# Nanobody mutants against an HPr-rel-A system PqqD family protein

The target is an HPr-rel-A system PqqD family protein from Noviherbaspirillum.

Target sequence: MQWRIIDENALQLRFWDGEFVVYNALSGDIHVLDERAAHILQALQQAPADVLSLVQRFAIEWQCEPSDDLQQEIEMTVSDMHALALVERA

Starting nanobody, numbered sequentially along the chain: QVQLQESGGGLVQAGGSLRLSCAASGSTSGISKMGWYRQAPGKEREFVAAIFSIGVTDYADSVKGRFTISRDNAKNTVYLQMNSLKPEDTAVYYCAVRRFRDPEFSYWGQGTQVTVSS

Structure prediction before any mutation:
Amino acid sequence: MQWRIIDENALQLRFWDGEFVVYNALSGDIHVLDERAAHILQALQQAPADVLSLVQRFAIEWQCEPSDDLQQEIEMTVSDMHALALVERA
Amino acid sequence: QVQLQESGGGLVQAGGSLRLSCAASGSTSGISKMGWYRQAPGKEREFVAAIFSIGVTDYADSVKGRFTISRDNAKNTVYLQMNSLKPEDTAVYYCAVRRFRDPEFSYWGQGTQVTVSS
Repeated sequence: MQWRIIDENALQLRFWDGEFVVYNALSGDIHVLDERAAHILQALQQAPADVLSLVQRFAIEWQCEPSDDLQQEIEMTVSDMHALALVERA
Repeated sequence: QVQLQESGGGLVQAGGSLRLSCAASGSTSGISKMGWYRQAPGKEREFVAAIFSIGVTDYADSVKGRFTISRDNAKNTVYLQMNSLKPEDTAVYYCAVRRFRDPEFSYWGQGTQVTVSS
């Protein structure tokens, strides 16, 4: 199952006062993201991806095992971003 | 182990420009953030600018609009374009790197002197 951002021009990711912040121009909402969530969102801004491909990518970038725990972290993060209307099923 | 090599410092007249570079070598996988700090004589080291691997930037208020940070991820190199330089920008500028595993900047360069004369 692939995921993508809601609109390539709708999301603006910034760093303010020690936190990652995303502005959604379609909804007008502002959300605080932790650093790992910001990286996942940026990866989906570059191209649609499924969870397994994100696990392979971020295991390398974050220097950790491509474990079931990492997969669960990424699945939960994408699910949370979907609930916030930042990403959708492609 | 990450090694940092700064370059581009020097003497410049007020209103002038300089471009600092910092190349990271060694174990460079997992770098999440690269940045610049500066220290003037008799003062504490202060934050100047940082750029995350995803391209998001952060600037100290004193340099916003005058300094621009950028990076070349393929070369693991960060740049600081300094325009409209003022005598108060005179300092040793240090490159710094943070990896995803580290809570803060943990690798520092030797520093490069920037001197802005009036």

All structures and outcomes here are computed predictions rather than laboratory measurements.

## S53R

What does S53R, in CDR2, do to the starting nanobody, our first template?

The mutant is predicted to bind more weakly. Ser53 only grazes the target's His39, whereas Arg53 lies against the target's Met76 in a different pose. The long, charged side chain may not fit the original arrangement. The template is unchanged.

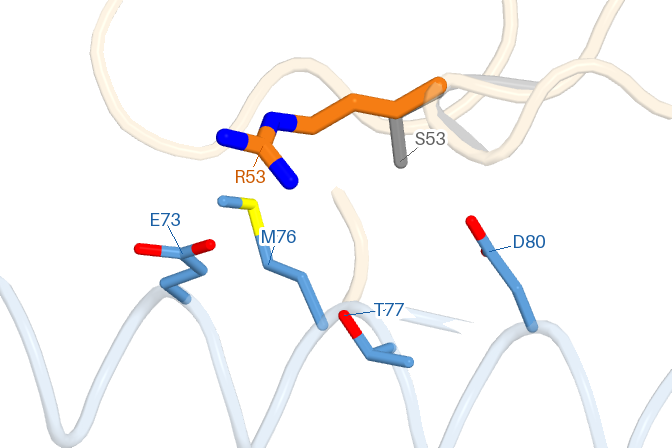
S53R near the target's Glu73, Met76, Thr77 and Asp80, with the old binder overlaid on the new pose (old side chain gray, new orange, target residues blue). Only one of the repeated predictions is pictured each time, with dashes for its possible hydrogen bonds; only those that persist from model to model count as bonds in the text.

## S32K+V56P

How does the template respond to S32K in CDR1 with V56P in CDR2?

Predicted binding is much weaker, and the pair is dropped. Ser32 brushes the target's Glu35, while Val56 covers a largely hydrophobic strand patch on the target: Leu13, Arg14, Phe15 and Phe20. The mutant has no reliable pose, and either mutation could be responsible.

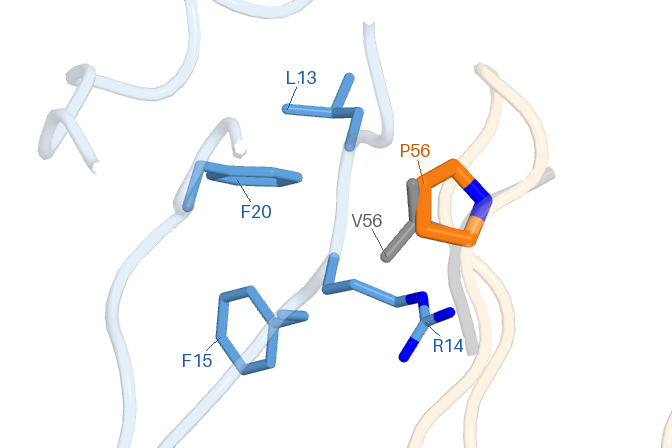
V56P overlaid on the template's pose, beside the target's Leu13, Arg14, Phe15 and Phe20.

## G30T+V56P

What if V56P is paired with G30T in CDR1?

This mutant is predicted to bind more tightly and becomes the template. Pro56 keeps valine's four partners and may stiffen the loop. Thr30 rests against the target's Gln63, which Gly30 hardly reached. Elsewhere, the binder's Ile54 gains contact with the target's Leu13, and its Ser29 loses a hydrogen bond to Gln63. Neither mutation can be credited alone.

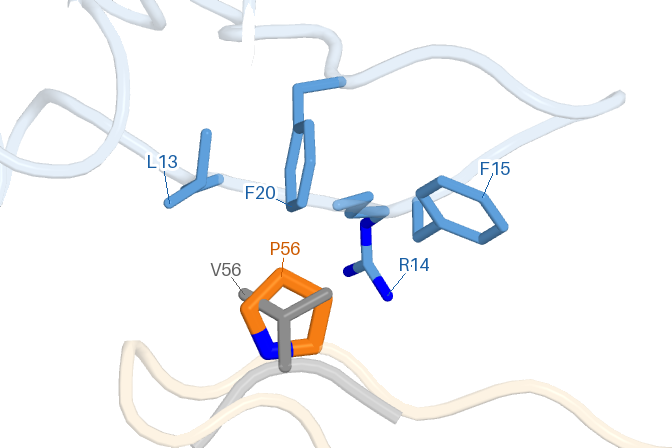
V56P with the target's Leu13, Arg14, Phe15 and Phe20.

## S32K

What does S32K do by itself?

It is predicted to bind far more weakly, with no credible pose, so Ser32 stays. Lysine might seem a natural partner for the target's Glu35, but it may be too long here, or repelled by the target's nearby Arg36. This mutation could account for the earlier S32K+V56P result.

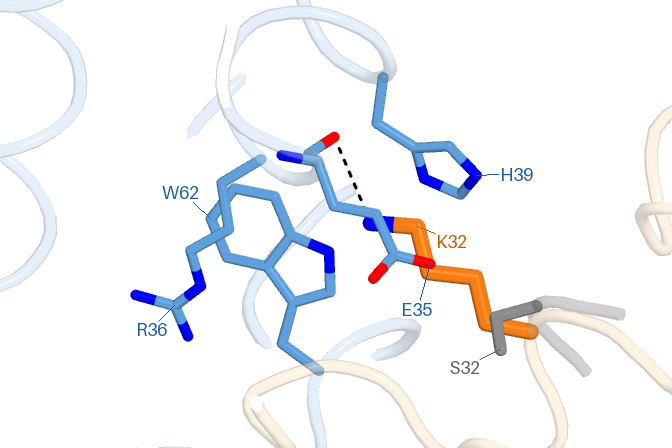
S32K near the target's Glu35, Arg36, His39 and Trp62.

## F52L+D58G

How does CDR2 fare with F52L and D58G?

Much weaker binding is predicted, and the template stands. The binder's Phe52 lies against the target's Phe15 and Phe20, and its Asp58 also meets Phe15. The mutant cannot be placed with confidence. Both mutations probably strip cover from this aromatic patch, though their effects cannot be separated.

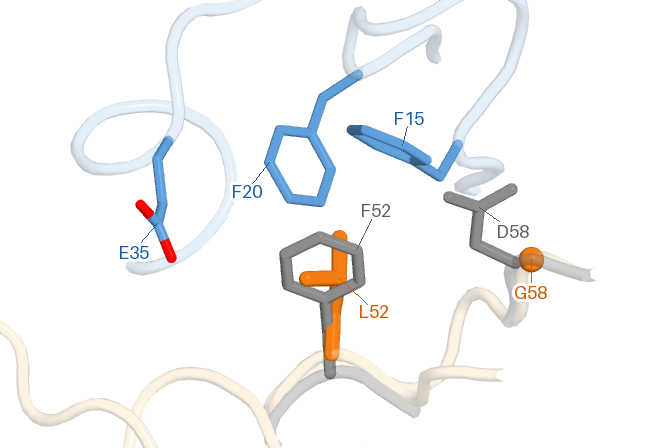
F52L+D58G overlaid on the template's pose, with the target's Phe15, Phe20 and Glu35.

## F52G+P56L

What follows from F52G with P56L?

The mutant is expected to bind far more weakly and is set aside. Both original residues contact the target's Phe15 and Phe20. Glycine removes an aromatic ring, and leucine replaces proline's compact ring with a longer, flexible group. Either could explain why no dependable pose emerges.

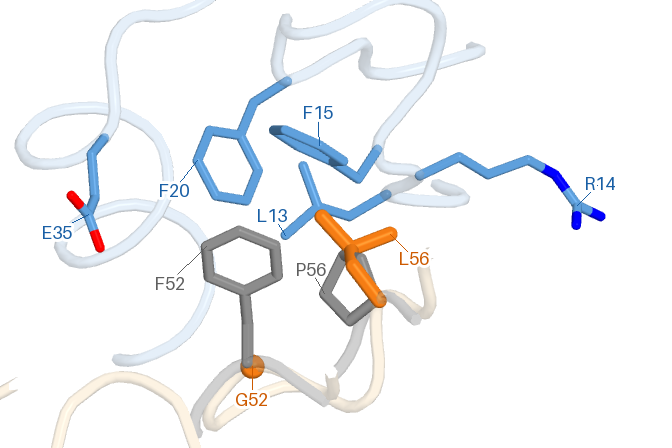
F52G+P56L overlaid on the template's pose, with the target's Leu13, Arg14, Phe15 and Phe20.

## S32N+F100W

What happens with S32N in CDR1 and F100W in CDR3?

Tighter binding is predicted, making this the new template. Asn32, like serine, just skims the target's Glu35. Phe100 contacted the target's His39, Glu61 and Trp62; Trp100 keeps His39 and Trp62 and trades Glu61 for Glu35. Its broader ring may cover this helical surface better, but asparagine could also contribute.

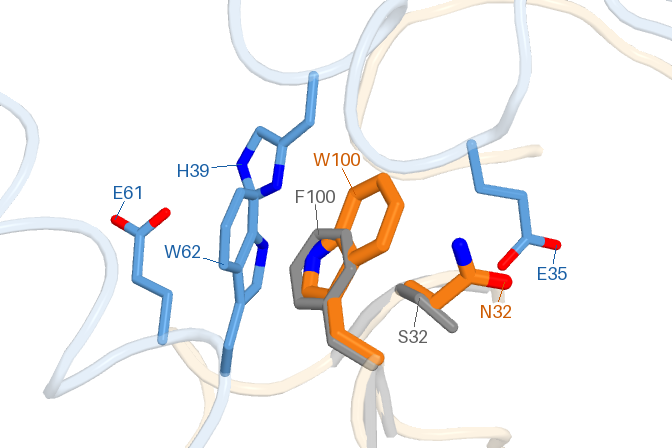
S32N+F100W with the target's Glu35, His39, Glu61 and Trp62.

## S29Y+P56I

What is the effect of S29Y together with P56I?

Predicted binding weakens sharply, so neither is kept. Ser29 sits at the fringe of the target's Ile60 and Glu61, where tyrosine may lack room. Isoleucine could also crowd the strand patch that Pro56 covers. Without a trustworthy pose, both explanations remain open.

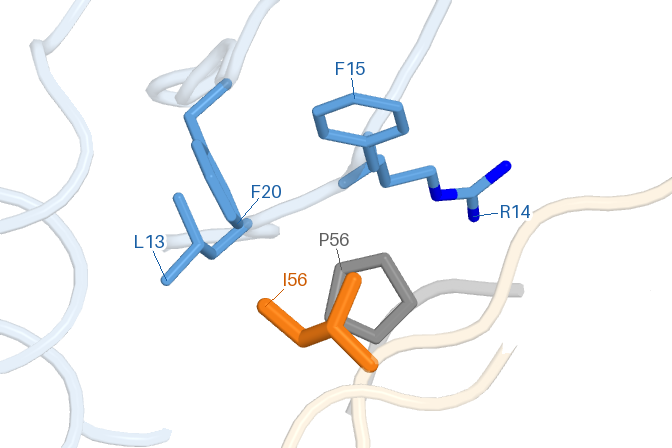
P56I beside the target's Leu13, Arg14, Phe15 and Phe20.

## R99S+R101F

How do R99S and R101F, both in CDR3, compare with the template?

They are predicted to bind much more weakly and are discarded. Arg101 lies against the target's Gln63, while Arg99 scarcely meets it. No convincing pose is found. Losing two positive charges near an acidic stretch may matter, as may replacing Arg101 with a rigid, nonpolar ring.

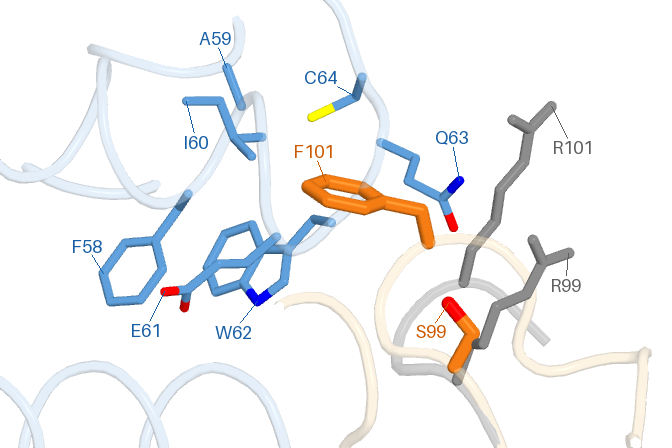
R99S+R101F overlaid on the template's pose, near the target's Ile60, Glu61, Trp62 and Gln63.

## P56M+R98K

What comes of P56M combined with R98K in CDR3?

Binding is predicted to be far weaker, leaving the template as it is. The binder's Arg98 forms a salt bridge with the target's Glu35. Lysine keeps the charge but has less reach and fewer hydrogen-bond donors, while methionine may overfill proline's place on the strand patch. The pose is uncertain, and neither mutation is isolated.

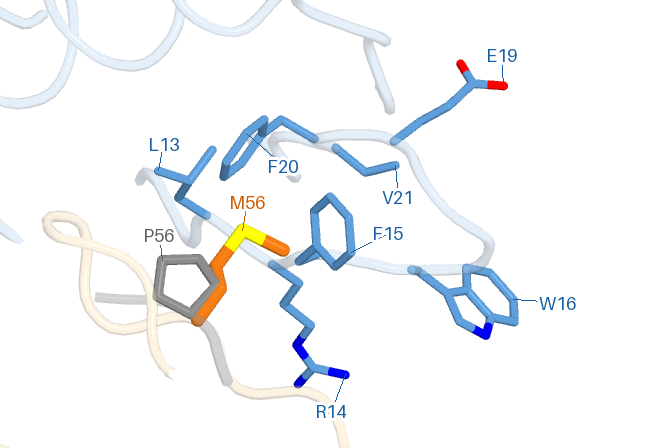
P56M overlaid on the template's pose, with the target's Leu13, Arg14, Phe15 and Phe20.

## D58Y+R101Q

Where do D58Y and R101Q take the design?

The prediction is much weaker binding, without a reliable pose, and the pair is dropped. Tyrosine could stack on the target's Phe15 but may be too bulky for Asp58's place. Glutamine stays polar but gives up Arg101's length and charge beside the target's Gln63. Either could be costly.

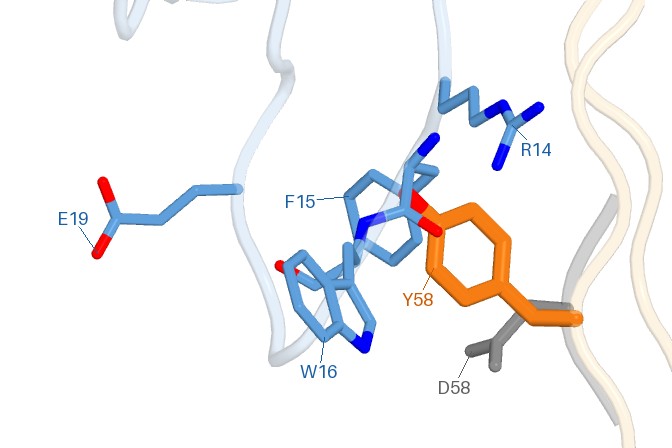
D58Y overlaid on the template's pose, near the target's Arg14, Phe15, Trp16 and Glu19.

## N32K+R101Y

How does N32K fare alongside R101Y?

This mutant is predicted to bind far more weakly and is not kept. Its pose is unresolved, so nothing shows what replaces Asn32's light touch on the target's Glu35 or Arg101's contact with the target's Gln63. Lys32 was damaging alone, so little can be inferred about tyrosine.

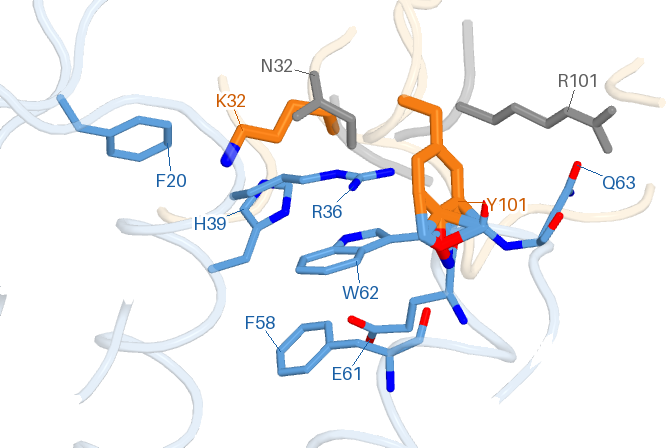
N32K+R101Y near the target's Arg36, His39, Glu61, Trp62 and Gln63.

## R99L

What does R99L do alone?

The mutant is predicted to bind more tightly and takes over as template. Arginine and leucine both merely graze the target's Gln63, so contacts do not explain the gain. Arg99's charge appears dispensable, which shifts suspicion in R99S+R101F toward R101F, although serine was never tried alone.

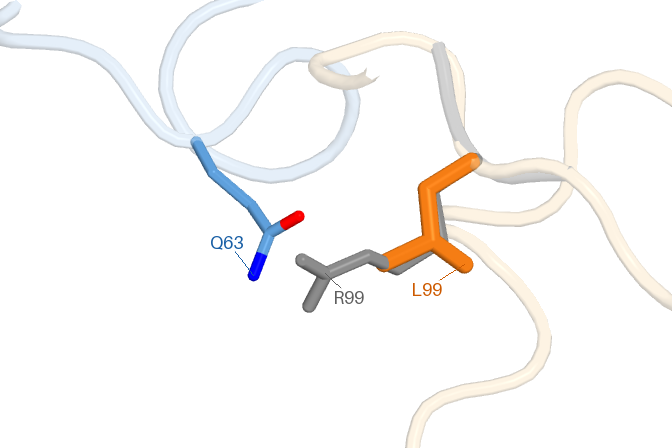
R99L beside the target's Gln63.

## I54S

What happens when CDR2 carries I54S?

Predicted binding becomes much weaker, and Ile54 is retained. It spans the target's strand residues Leu13 and Phe20 and helix residues Ala38, His39 and Gln42. Small, polar serine probably leaves this partly hydrophobic pocket unfilled, and no credible pose remains.

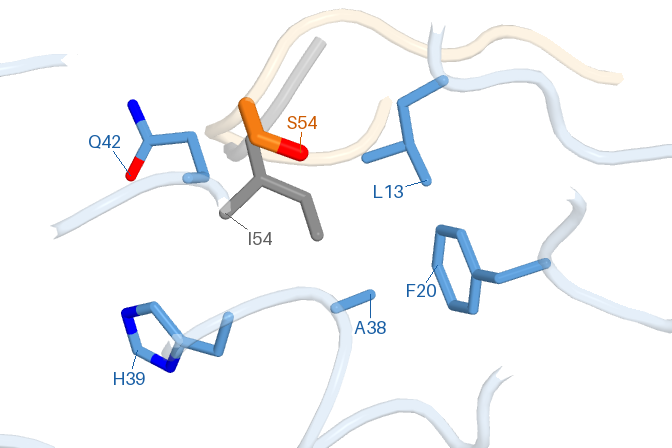
I54S overlaid on the template's pose, with the target's Leu13, Phe20, Ala38, His39 and Gln42.

## S29D

How does the template respond to S29D?

Far weaker binding is predicted, with no dependable pose, so Ser29 stays. Serine only brushes the target's Ile60 and Glu61, but aspartate would bring a negative charge near that glutamate. Repulsion is plausible, and tight space could explain both this result and the Tyr29 mutant.

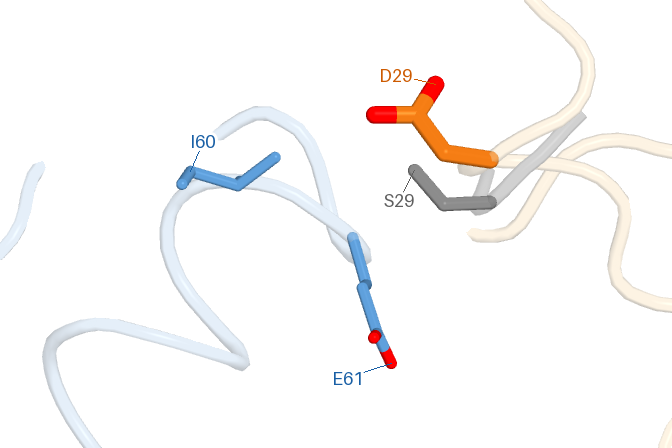
S29D overlaid on the template's pose, beside the target's Ile60 and Glu61.

## S29D+T30R

What if S29D is joined by T30R?

The pair is also predicted to bind much more weakly and is set aside. Thr30 rests on the target's Glu61 and Gln63. Arginine might pair with Glu61, yet it restores no reliable pose. Since S29D is harmful alone, arginine's own effect is unknown.

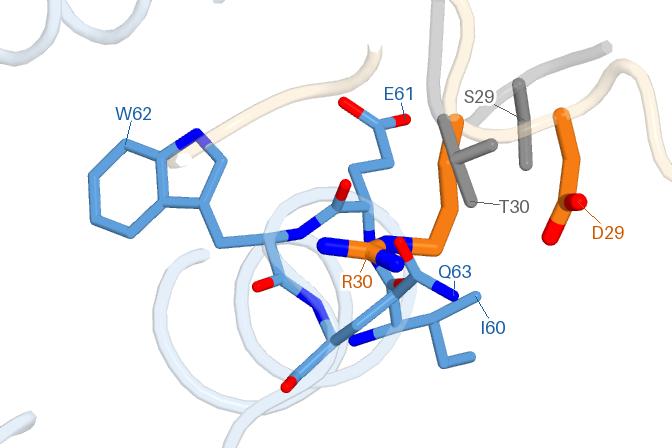
S29D+T30R overlaid on the template's pose, with the target's Ile60, Glu61, Trp62 and Gln63.

## The resulting design

The best design carries G30T+S32N+V56P+R99L+F100W. It is predicted to bind far more tightly than the starting nanobody, with a confidently modelled interface.

Its sequence: QVQLQESGGGLVQAGGSLRLSCAASGSTSTINKMGWYRQAPGKEREFVAAIFSIGPTDYADSVKGRFTISRDNAKNTVYLQMNSLKPEDTAVYYCAVRLWRDPEFSYWGQGTQVTVSS

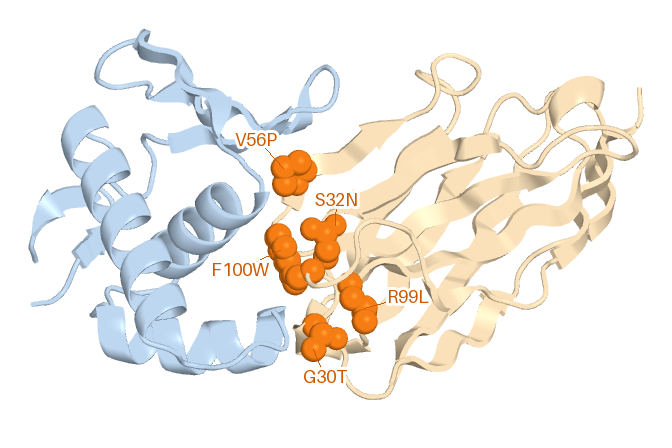
The final complex, with the target pale blue, the binder pale orange and side chains that differ from the start as orange spheres.

## What this target wants

On the target's strand patch around Leu13, Phe15 and Phe20, the predictions favor close hydrophobic packing from CDR2. Ile54, which also reaches the neighboring helix, has the most direct support. Aromatic Phe52, compact Pro56 and small Asp58 complete the cover, though these positions were only changed in double mutants.

On the helical side, the favored binder has Arg98 forming a salt bridge with the target's Glu35, and a large aromatic, Trp100, against the target's Glu35, His39 and Trp62. The binder's Thr30 and Arg101 meet the target's Gln63. At binder position 99, leucine is preferred to arginine despite little contact.

Lightly touching binder positions still matter: the predictions favor small, neutral, polar residues at 29, 32 and 53. They argue against Asp29, Lys32 and Arg53, and against shrinking Ile54 to serine.